# A nanobody against a bacterial DUF3303 protein, mutation by mutation

The starting design was a nanobody (VHH) modelled against a bacterial DUF3303 domain-containing protein.

Target sequence: MDRYLIVSPHTVEECKKAIHQVHALGYITHFDWGCAVGDHTGWAIIEADSEAEALLVVPSFERPKARAVRLKKFSPEEVRGMHAAS

Starting nanobody: QVQLQESGGGLVQAGGSLKLSCTASGLSSKINEVGWFRQIARKKREFVASIIVKAGITNYLDSVKGRFIISRDDAKNTLYLQMNSLKPEDTAVYYCAAIRFEPEFGGVRVSHYWGQGTQVTVSS

This is the structural model for those sequences.
């Protein structure tokens, strides 16, 4: 299972529908939205077994425009080991 | 343990209709969305239709909107897809799906469940 940043752009006309559907899906508090500040995009951190599975959190009507960015979280230990090897 | 089984597929002439059924067992209140996907030969699975369970909100792939109707019978744990005005391009294996979203500290965990699929073939 990996972590993904979901980037879900939509049109200004789609904002209310997108927010409403995410609320109905039960995780509105896990999406951050730029709509009120002029960037019509939703973002979320998702754990899933694949990019395709992670994208399922995006309402189906905007899913074709969405992308999932696979993330790596570094520990201080990993960073120290990286410097030592170089 | 969630199990999904599709039925109702078959061969039909263009312009005809079929009704798919998906019987679920092991479903819980944790399922957030149910729906249908299809796989056309040598392509990735394509979204067809869904219901957001709690609100009853339906969504459709644009190319099936107005022809396909998704519905659910909660008492029978059964999901349906009424397919009207079928076209040869609707030929695919149709999969029932259930999607669970688990909000967690720091994110949302996604899990999904598929049936085995039912073949729909639309002849010209």
């Amino acid at each position: 299972m990996d972590r993904y940043l979901i980037v879900s752009p939509h049109t200004v006309e789609e904002c209310k529908k997108a927010i409403h559907q995410v609320h109905a899906l039960g995780y509105i508090t896990h999406f951050d939205w730029g709509c009120a500040v002029g960037d019509h995009t939703g973002w979320a951190i998702i754990e899933a077994d694949s990019e395709a599975e992670a994208l399922l959190v995006v309402p189906s009507f905007e899913r074709p425009k969405a992308r999932a960015v696979r993330l790596k979280k570094f520990s201080p230990e990993e960073v120290r080991g990286m410097h030592a090897a170089s | 343990q969630v199990q999904l089984q599709e039925s109702g597929g078959g061969l039909v002439q263009a312009g005809g209709s079929l009704k798919l059924s998906c019987t679920a067992s092991g479903l819980s209140s944790k399922i957030n969305e149910v729906g249908w996907f299809r796989q056309i030969a040598r392509k990735k699975r394509e979204f067809v239709a869904s219901i957001i369970v709690k609100a009853g909100i339906t969504n459709y792939l644009d190319s099936v909107k107005g022809r396909f109707i998704i519905s659910r019978d909660d008492a029978k744990n059964t999901l349906y897809l009424q397919m009207n005005s079928l076209k040869p391009e609707d030929t695919a294996v149709y999969y029932c799906a259930a999607i669970r979203f688990e909000p967690e500290f720091g994110g949302v965990r996604v899990s999904h469940y598929w049936g085995q699929g039912t073949q729909v073939t639309v002849s010209s």

Numbering runs sequentially along each chain and follows no antibody scheme. Every structure here, and every gain, loss or tie, was computed rather than measured.

The nanobody's CDR3 made most of the contacts. Its V108 and V110 formed backbone hydrogen bonds with a target strand at I45 and E47, while its F101 sat among the target's L25, Y27, L56 and V57. CDR1 and CDR2 met the target helix carrying Q21, A24 and L25. A script chose the mutations, building each variant on the best design so far, called the working design below.

## CDR3 along the target strand

The first variant combined E104R and V110L. The binder's E104 hydrogen-bonded through its backbone to target H30 and lay near the like-charged target E47. Its V110, besides bonding to the strand, touched target E53 and L56.

Think of the pair as neutral for predicted binding; neither mutation was kept. R104 removed the like-charge pairing but only grazed target E47, and L110 added contact with target V57. Elsewhere, losses included the hydrogen bond from binder H112 to target E53, so gains and losses may have cancelled.

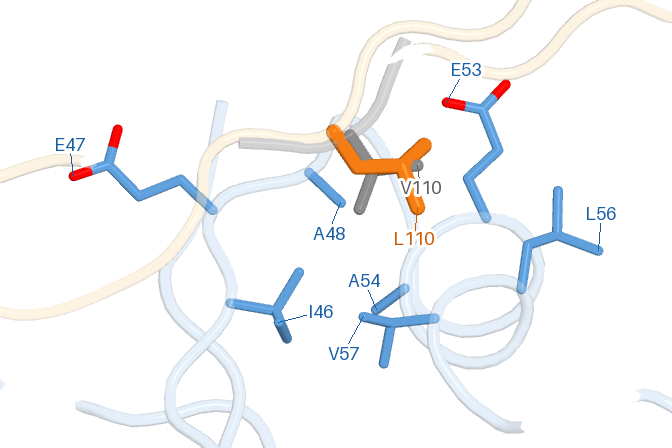
V110L beside target E53, L56 and V57, with the old side chain in gray, the new one in orange and target residues in blue. Here and below, any dashes link polar atoms that lie close in one sampled model; the text follows the consensus of the predictions, so the two can differ.

Next came P103F, replacing a binder proline that only brushed target G26, Y27 and H30.

P103F: a worse binder by prediction, and it was dropped. The ring did settle against target Y27 and H30, but binder E104 lost its backbone bond to H30 and binder V108 lost touch with Y27. The added bulk, or the loss of proline's rigidity, probably disturbed its neighbours.

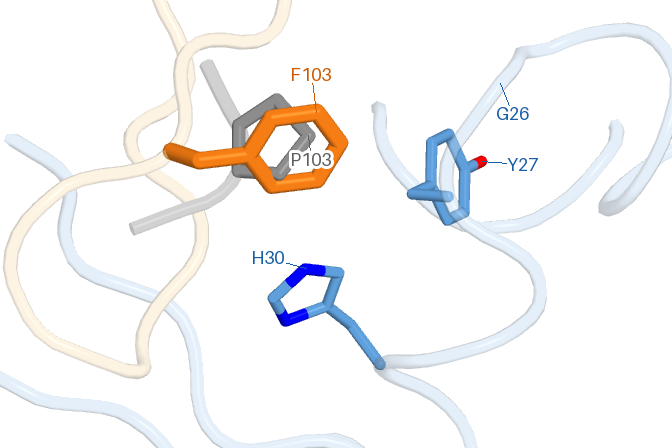
P103F next to target G26, Y27 and H30.

G107V put a side chain on a binder glycine that had only slight contact with target H30 and I45.

With G107V, predicted binding came out stronger, and this became the working design. The valine lay against target I45, I46 and E47, while binder P103 gained contact with target H30 and binder V110 with target I46. Valine favors an extended backbone, so it plausibly steadied the strand pairing as well as covering more surface.

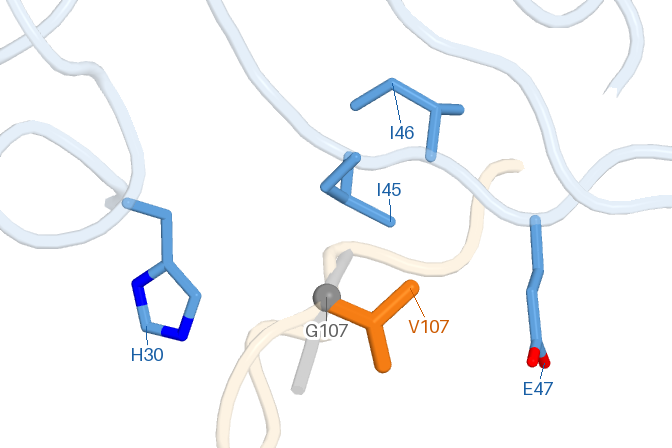
G107V with target H30, I45, I46 and E47.

V108M changed the next binder residue, which nestled against target Y27, H30 and I46 and made backbone bonds to target I45 and E47.

As for V108M, the nanobody ended up binding worse in the model, so valine stayed. Methionine kept those side-chain contacts and even reached target V57, but the backbone bond to I45 disappeared, as did the one from binder E104 to target H30. A longer side chain seems to have fitted only at the expense of the backbone pairing.

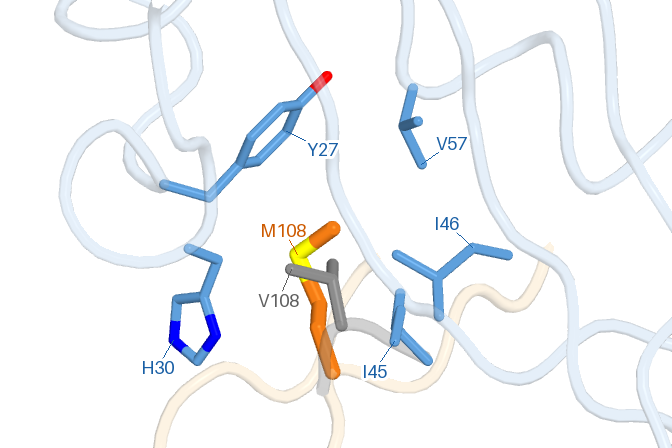
V108M among target Y27, H30, I45, I46 and V57.

## CDR2 at the helix and the middle of CDR3

I57A shortened a CDR2 residue that had rested on target Q21 in the starting design.

Think of I57A as a predicted downgrade, and it was not carried forward. The alanine had no lasting contact with the target, which suggests that isoleucine's reach was useful even at this edge of the site.

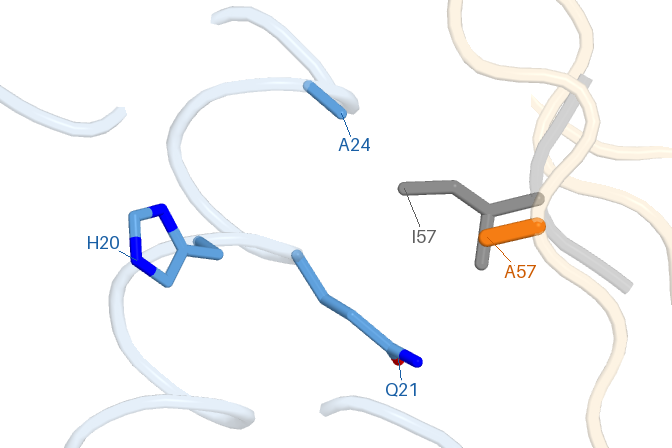
I57A near target H20, Q21 and A24.

V107L lengthened the binder's new valine, which touched target I45, I46 and E47.

V107L: weaker expected binding, so the working design kept V107. Leucine still met target I45 and E47 but lost I46. With glycine also inferior, the position appears to suit a compact side chain that branches right next to the backbone.

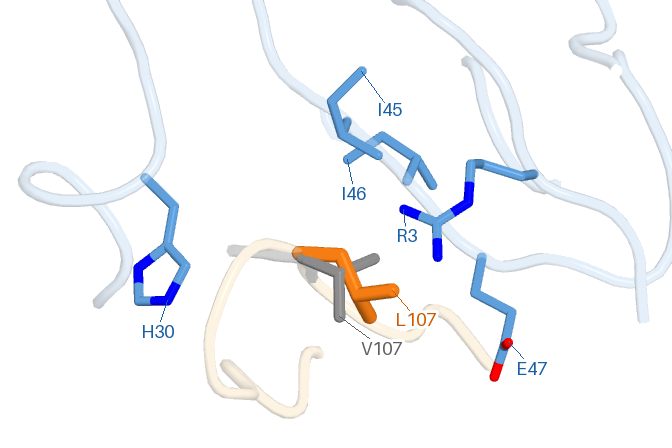
V107L with target R3, H30, I45, I46 and E47.

F101L swapped out the binder ring that sat among target L25, Y27, L56 and V57.

With F101L, computed binding came out far weaker, and the mutation was discarded. Leucine kept the other contacts but no longer reached target L56. Binder F37 also lost L56, and the backbone bonds to target H30 and I45 went too, which a new salt bridge from binder E33 to target R63 did not make up for. A broad aromatic ring probably fills this hydrophobic patch and braces the surrounding loop in a way that leucine cannot.

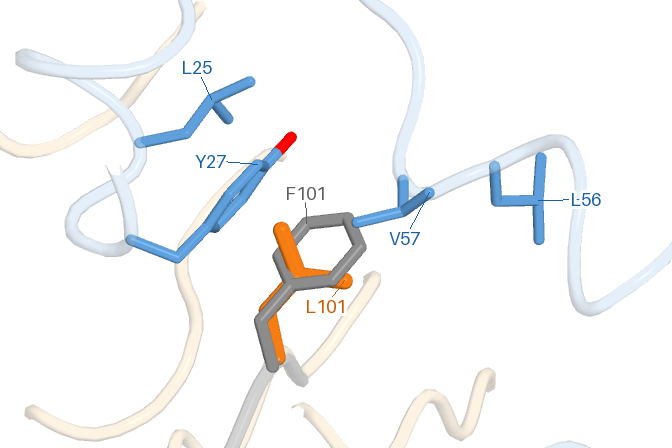
F101L among target L25, Y27, L56 and V57.

S111T added a methyl group to a binder serine that only skimmed target E53.

As for S111T, the nanobody ended up with poorer predicted binding, and serine stayed. Threonine made only faint contact with target M1 and E53, so the contacts do not explain the drop.

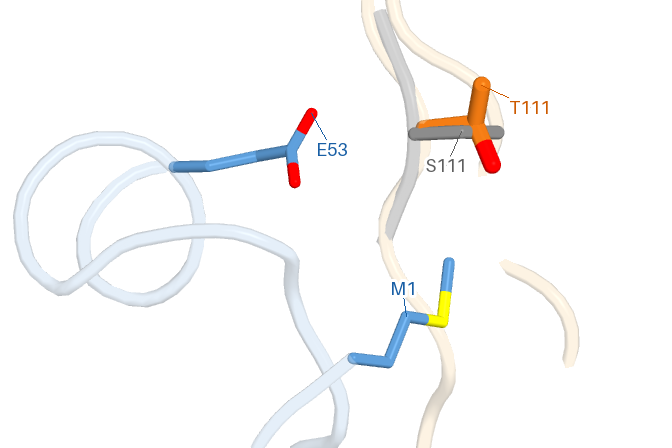
S111T near target M1 and E53.

The following variant paired F101Y with E104L. Binder F101 occupied the patch formed by target L25, Y27, L56 and V57, and binder E104 made its backbone bond to target H30.

Think of F101Y with E104L as a predicted upgrade; both entered the working design. Tyrosine kept the ring's contacts and added a hydrogen bond to the backbone of target L56. L104 preserved the bond to H30, although binder P103 lost its contact there. The extra hydrogen bond could have helped, as could removing an acid near target E47, but neither mutation was tried alone, so the credit belongs to the pair.

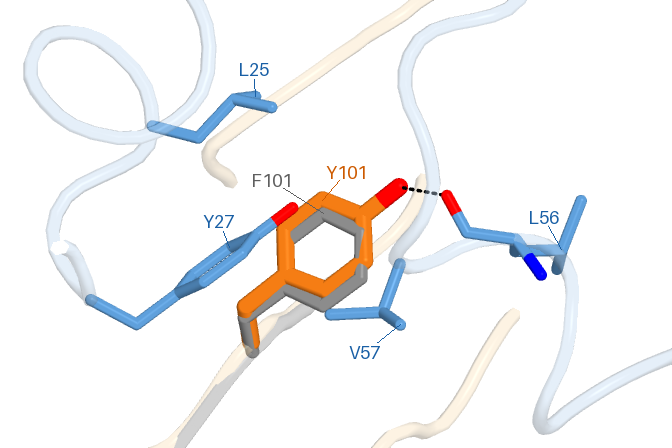
F101Y among target L25, Y27, L56 and V57.

## Charged target residues and the helix face

R109H replaced the binder arginine that touched target M1 and formed a salt bridge with target E47.

R109H: a worse binder in the calculation, so arginine was retained. Histidine still touched both residues, but an ordinary hydrogen bond to E47 took the place of the salt bridge. Histidine is mostly uncharged at neutral pH, so the missing positive charge is the likely cause.

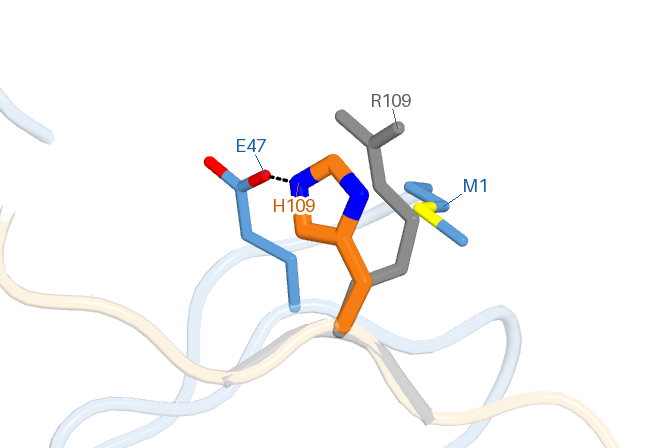
R109H beside target M1 and E47.

I52R altered the CDR2 isoleucine that lay against target Q21, A24 and L25.

With I52R, predicted binding came out far weaker, and it was rejected. The complex could not be modelled reliably, so there were no new contacts to interpret. A long, charged side chain is presumably a poor match for this largely nonpolar stretch of helix.

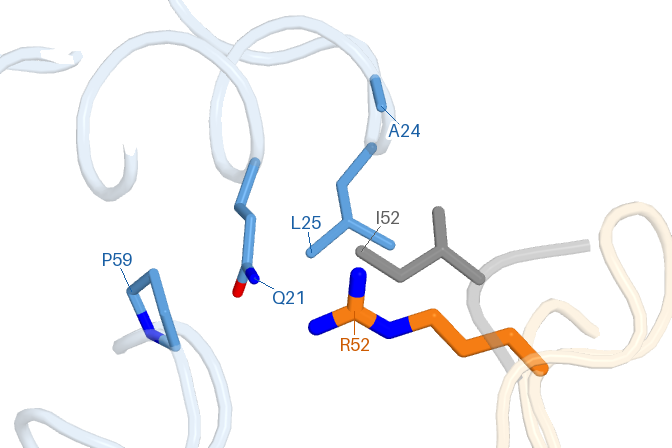
I52R near target Q21, A24, L25 and P59.

H112V changed a binder histidine that hydrogen-bonded to target E53 and touched both E53 and L56.

As for H112V, the nanobody ended up binding better in the model, and the mutation joined the working design. Valine kept only the contact with target E53, and binder V110 lost its own contact there. However, framework W114 now hydrogen-bonded to E53, and binder P103 regained target H30. The smaller residue may have let the base of the loop settle, with tryptophan taking over as the polar partner.

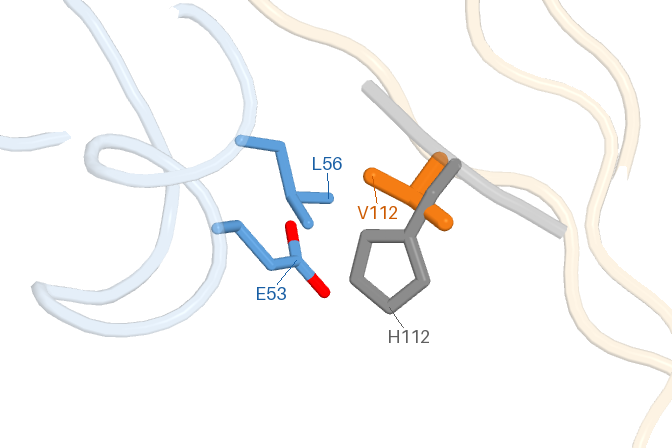
H112V next to target E53 and L56.

## CDR3 around target Y27, and the rim of CDR2

V108D put an acid in place of the binder valine that touched target Y27, H30 and I46 and paired with the strand.

Think of V108D as a large predicted downgrade; it was not kept. Aspartate hydrogen-bonded to target H30 but gave up Y27, I46 and the backbone bond to I45. Binder Y101 also came away from target L25 and lost its close fit against L56. The hydrogen bond was apparently poor compensation for placing a charge in a mostly hydrophobic spot.

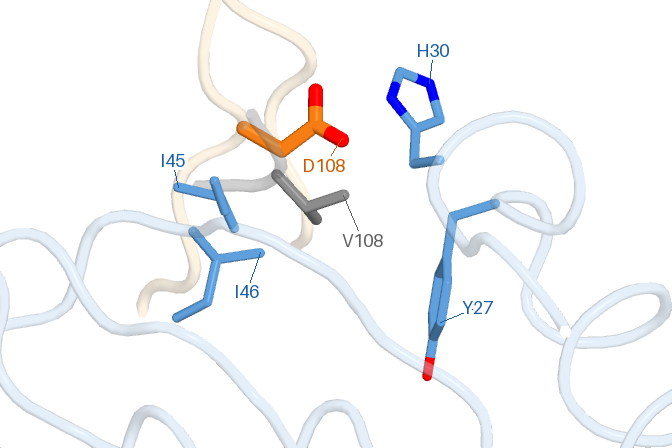
V108D among target Y27, H30, I45 and I46.

I57V and Y101R were then tried together. By this stage binder I57 only grazed target H20, Q21 and A24, while binder Y101 filled the patch of target L25, Y27, L56 and V57 and bonded to the L56 backbone.

I57V with Y101R: a far worse binder by prediction, and both were dropped. Binder V57 just brushed target Q21. R101 kept the hydrogen bond to target L56 and added one to Y27, but it no longer lay snugly against L56 and brought positive charge close to target R63. Binder W114 also lost its bond to target E53. Losing the ring is the likelier culprit, given F101L, though this variant could not separate the two mutations.

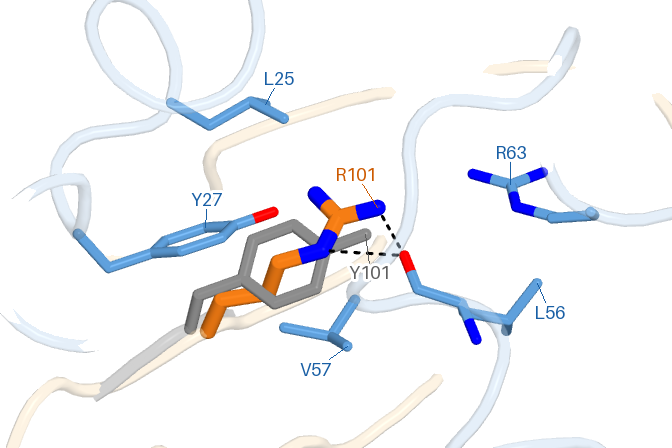
Y101R with target L25, Y27, L56, V57 and R63.

K54A trimmed a CDR2 lysine that had only marginal contact with target A24.

With K54A, expected binding came out about equal to that of the working design, which was left unchanged. Alanine grazed A24 much as lysine had, so the long side chain probably contributed little.

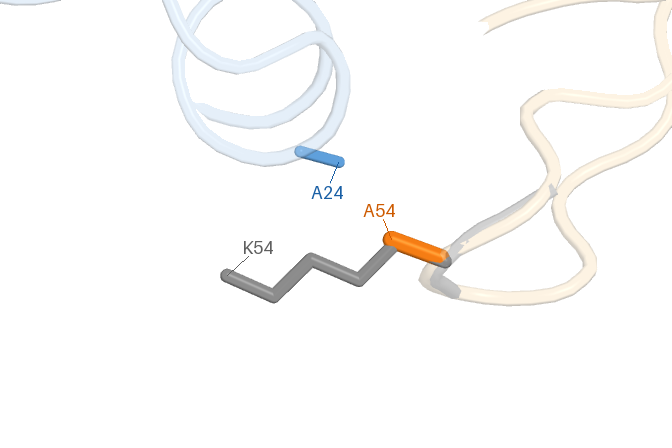
K54A near target A24.

V108H placed a polar ring where the binder's valine met target Y27, H30 and I46.

As for V108H, the nanobody ended up with far worse predicted binding, and valine stayed. Like aspartate, histidine bonded to target H30 while losing Y27, I46 and the backbone bond to I45. Binder Y101 lost target L25 and L56, including its hydrogen bond. Every replacement at 108 broke the I45 bond, and the polar ones fared worst, suggesting that both valine's shape and its hydrophobicity matter.

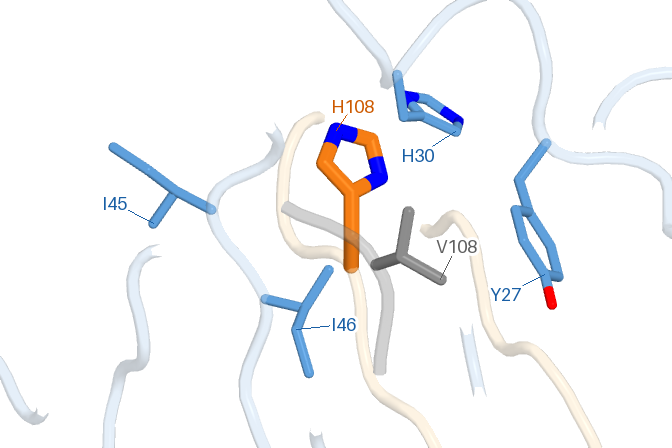
V108H among target Y27, H30, I45 and I46.

V53I enlarged a CDR2 valine that had no persistent contact with the target.

Think of V53I as neutral for predicted binding; it was not adopted. Isoleucine did not engage the target either, which probably explains the tie.

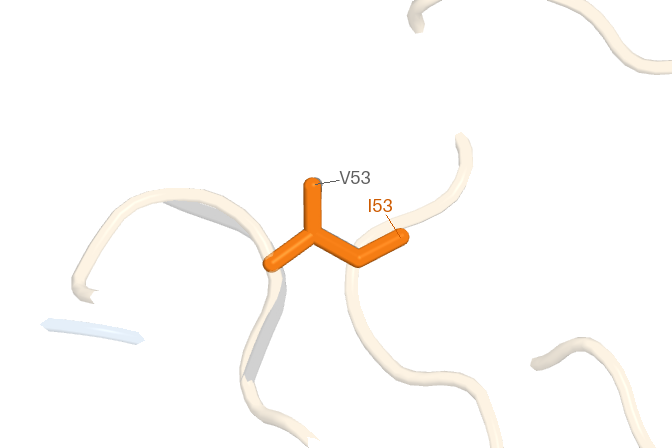
V53I, with no target residue close enough to show.

## The final design and what the target wants

The best design overall carried F101Y, E104L, G107V and H112V. It was predicted to bind far better than the starting nanobody, with a confidently modelled interface.

Final nanobody: QVQLQESGGGLVQAGGSLKLSCTASGLSSKINEVGWFRQIARKKREFVASIIVKAGITNYLDSVKGRFIISRDDAKNTLYLQMNSLKPEDTAVYYCAAIRYEPLFGVVRVSVYWGQGTQVTVSS

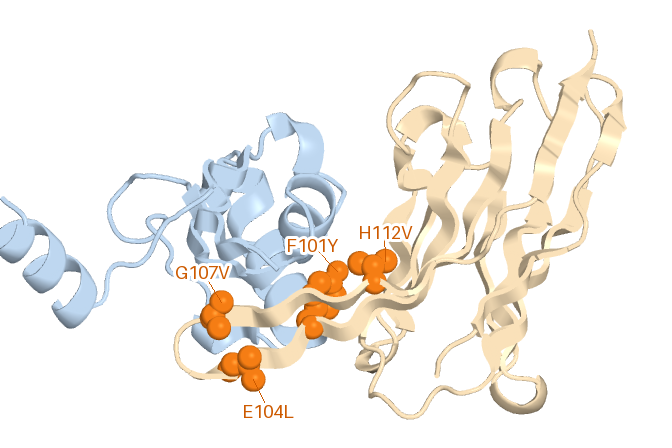
The final complex, with the target in pale blue, the binder in pale orange and side chains that differ from the start as orange spheres.

The predictions favor a CDR3 that pairs with the target strand at I45 to E47, using compact, branched valines at binder positions 107 and 108 and an arginine at 109 to meet target E47. They also favor an aromatic ring at binder 101 for the patch of target L25, Y27, L56 and V57, with tyrosine and L104 supported as a pair. Near target E53, valine at binder 112 was preferred to histidine, with binder W114 supplying the hydrogen bond. On the helix carrying target Q21 to L25, isoleucines at binder 52 and 57 are worth keeping, while binder 53 and 54 tolerated the changes tried.

The predictions argue against charged or polar side chains at binder 108, arginine at 52, losing the ring at 101, and extra bulk at 103, 107, 108 or 111. Above all, they discourage gaining a side-chain contact at the cost of the backbone hydrogen bonds that hold CDR3 against the target.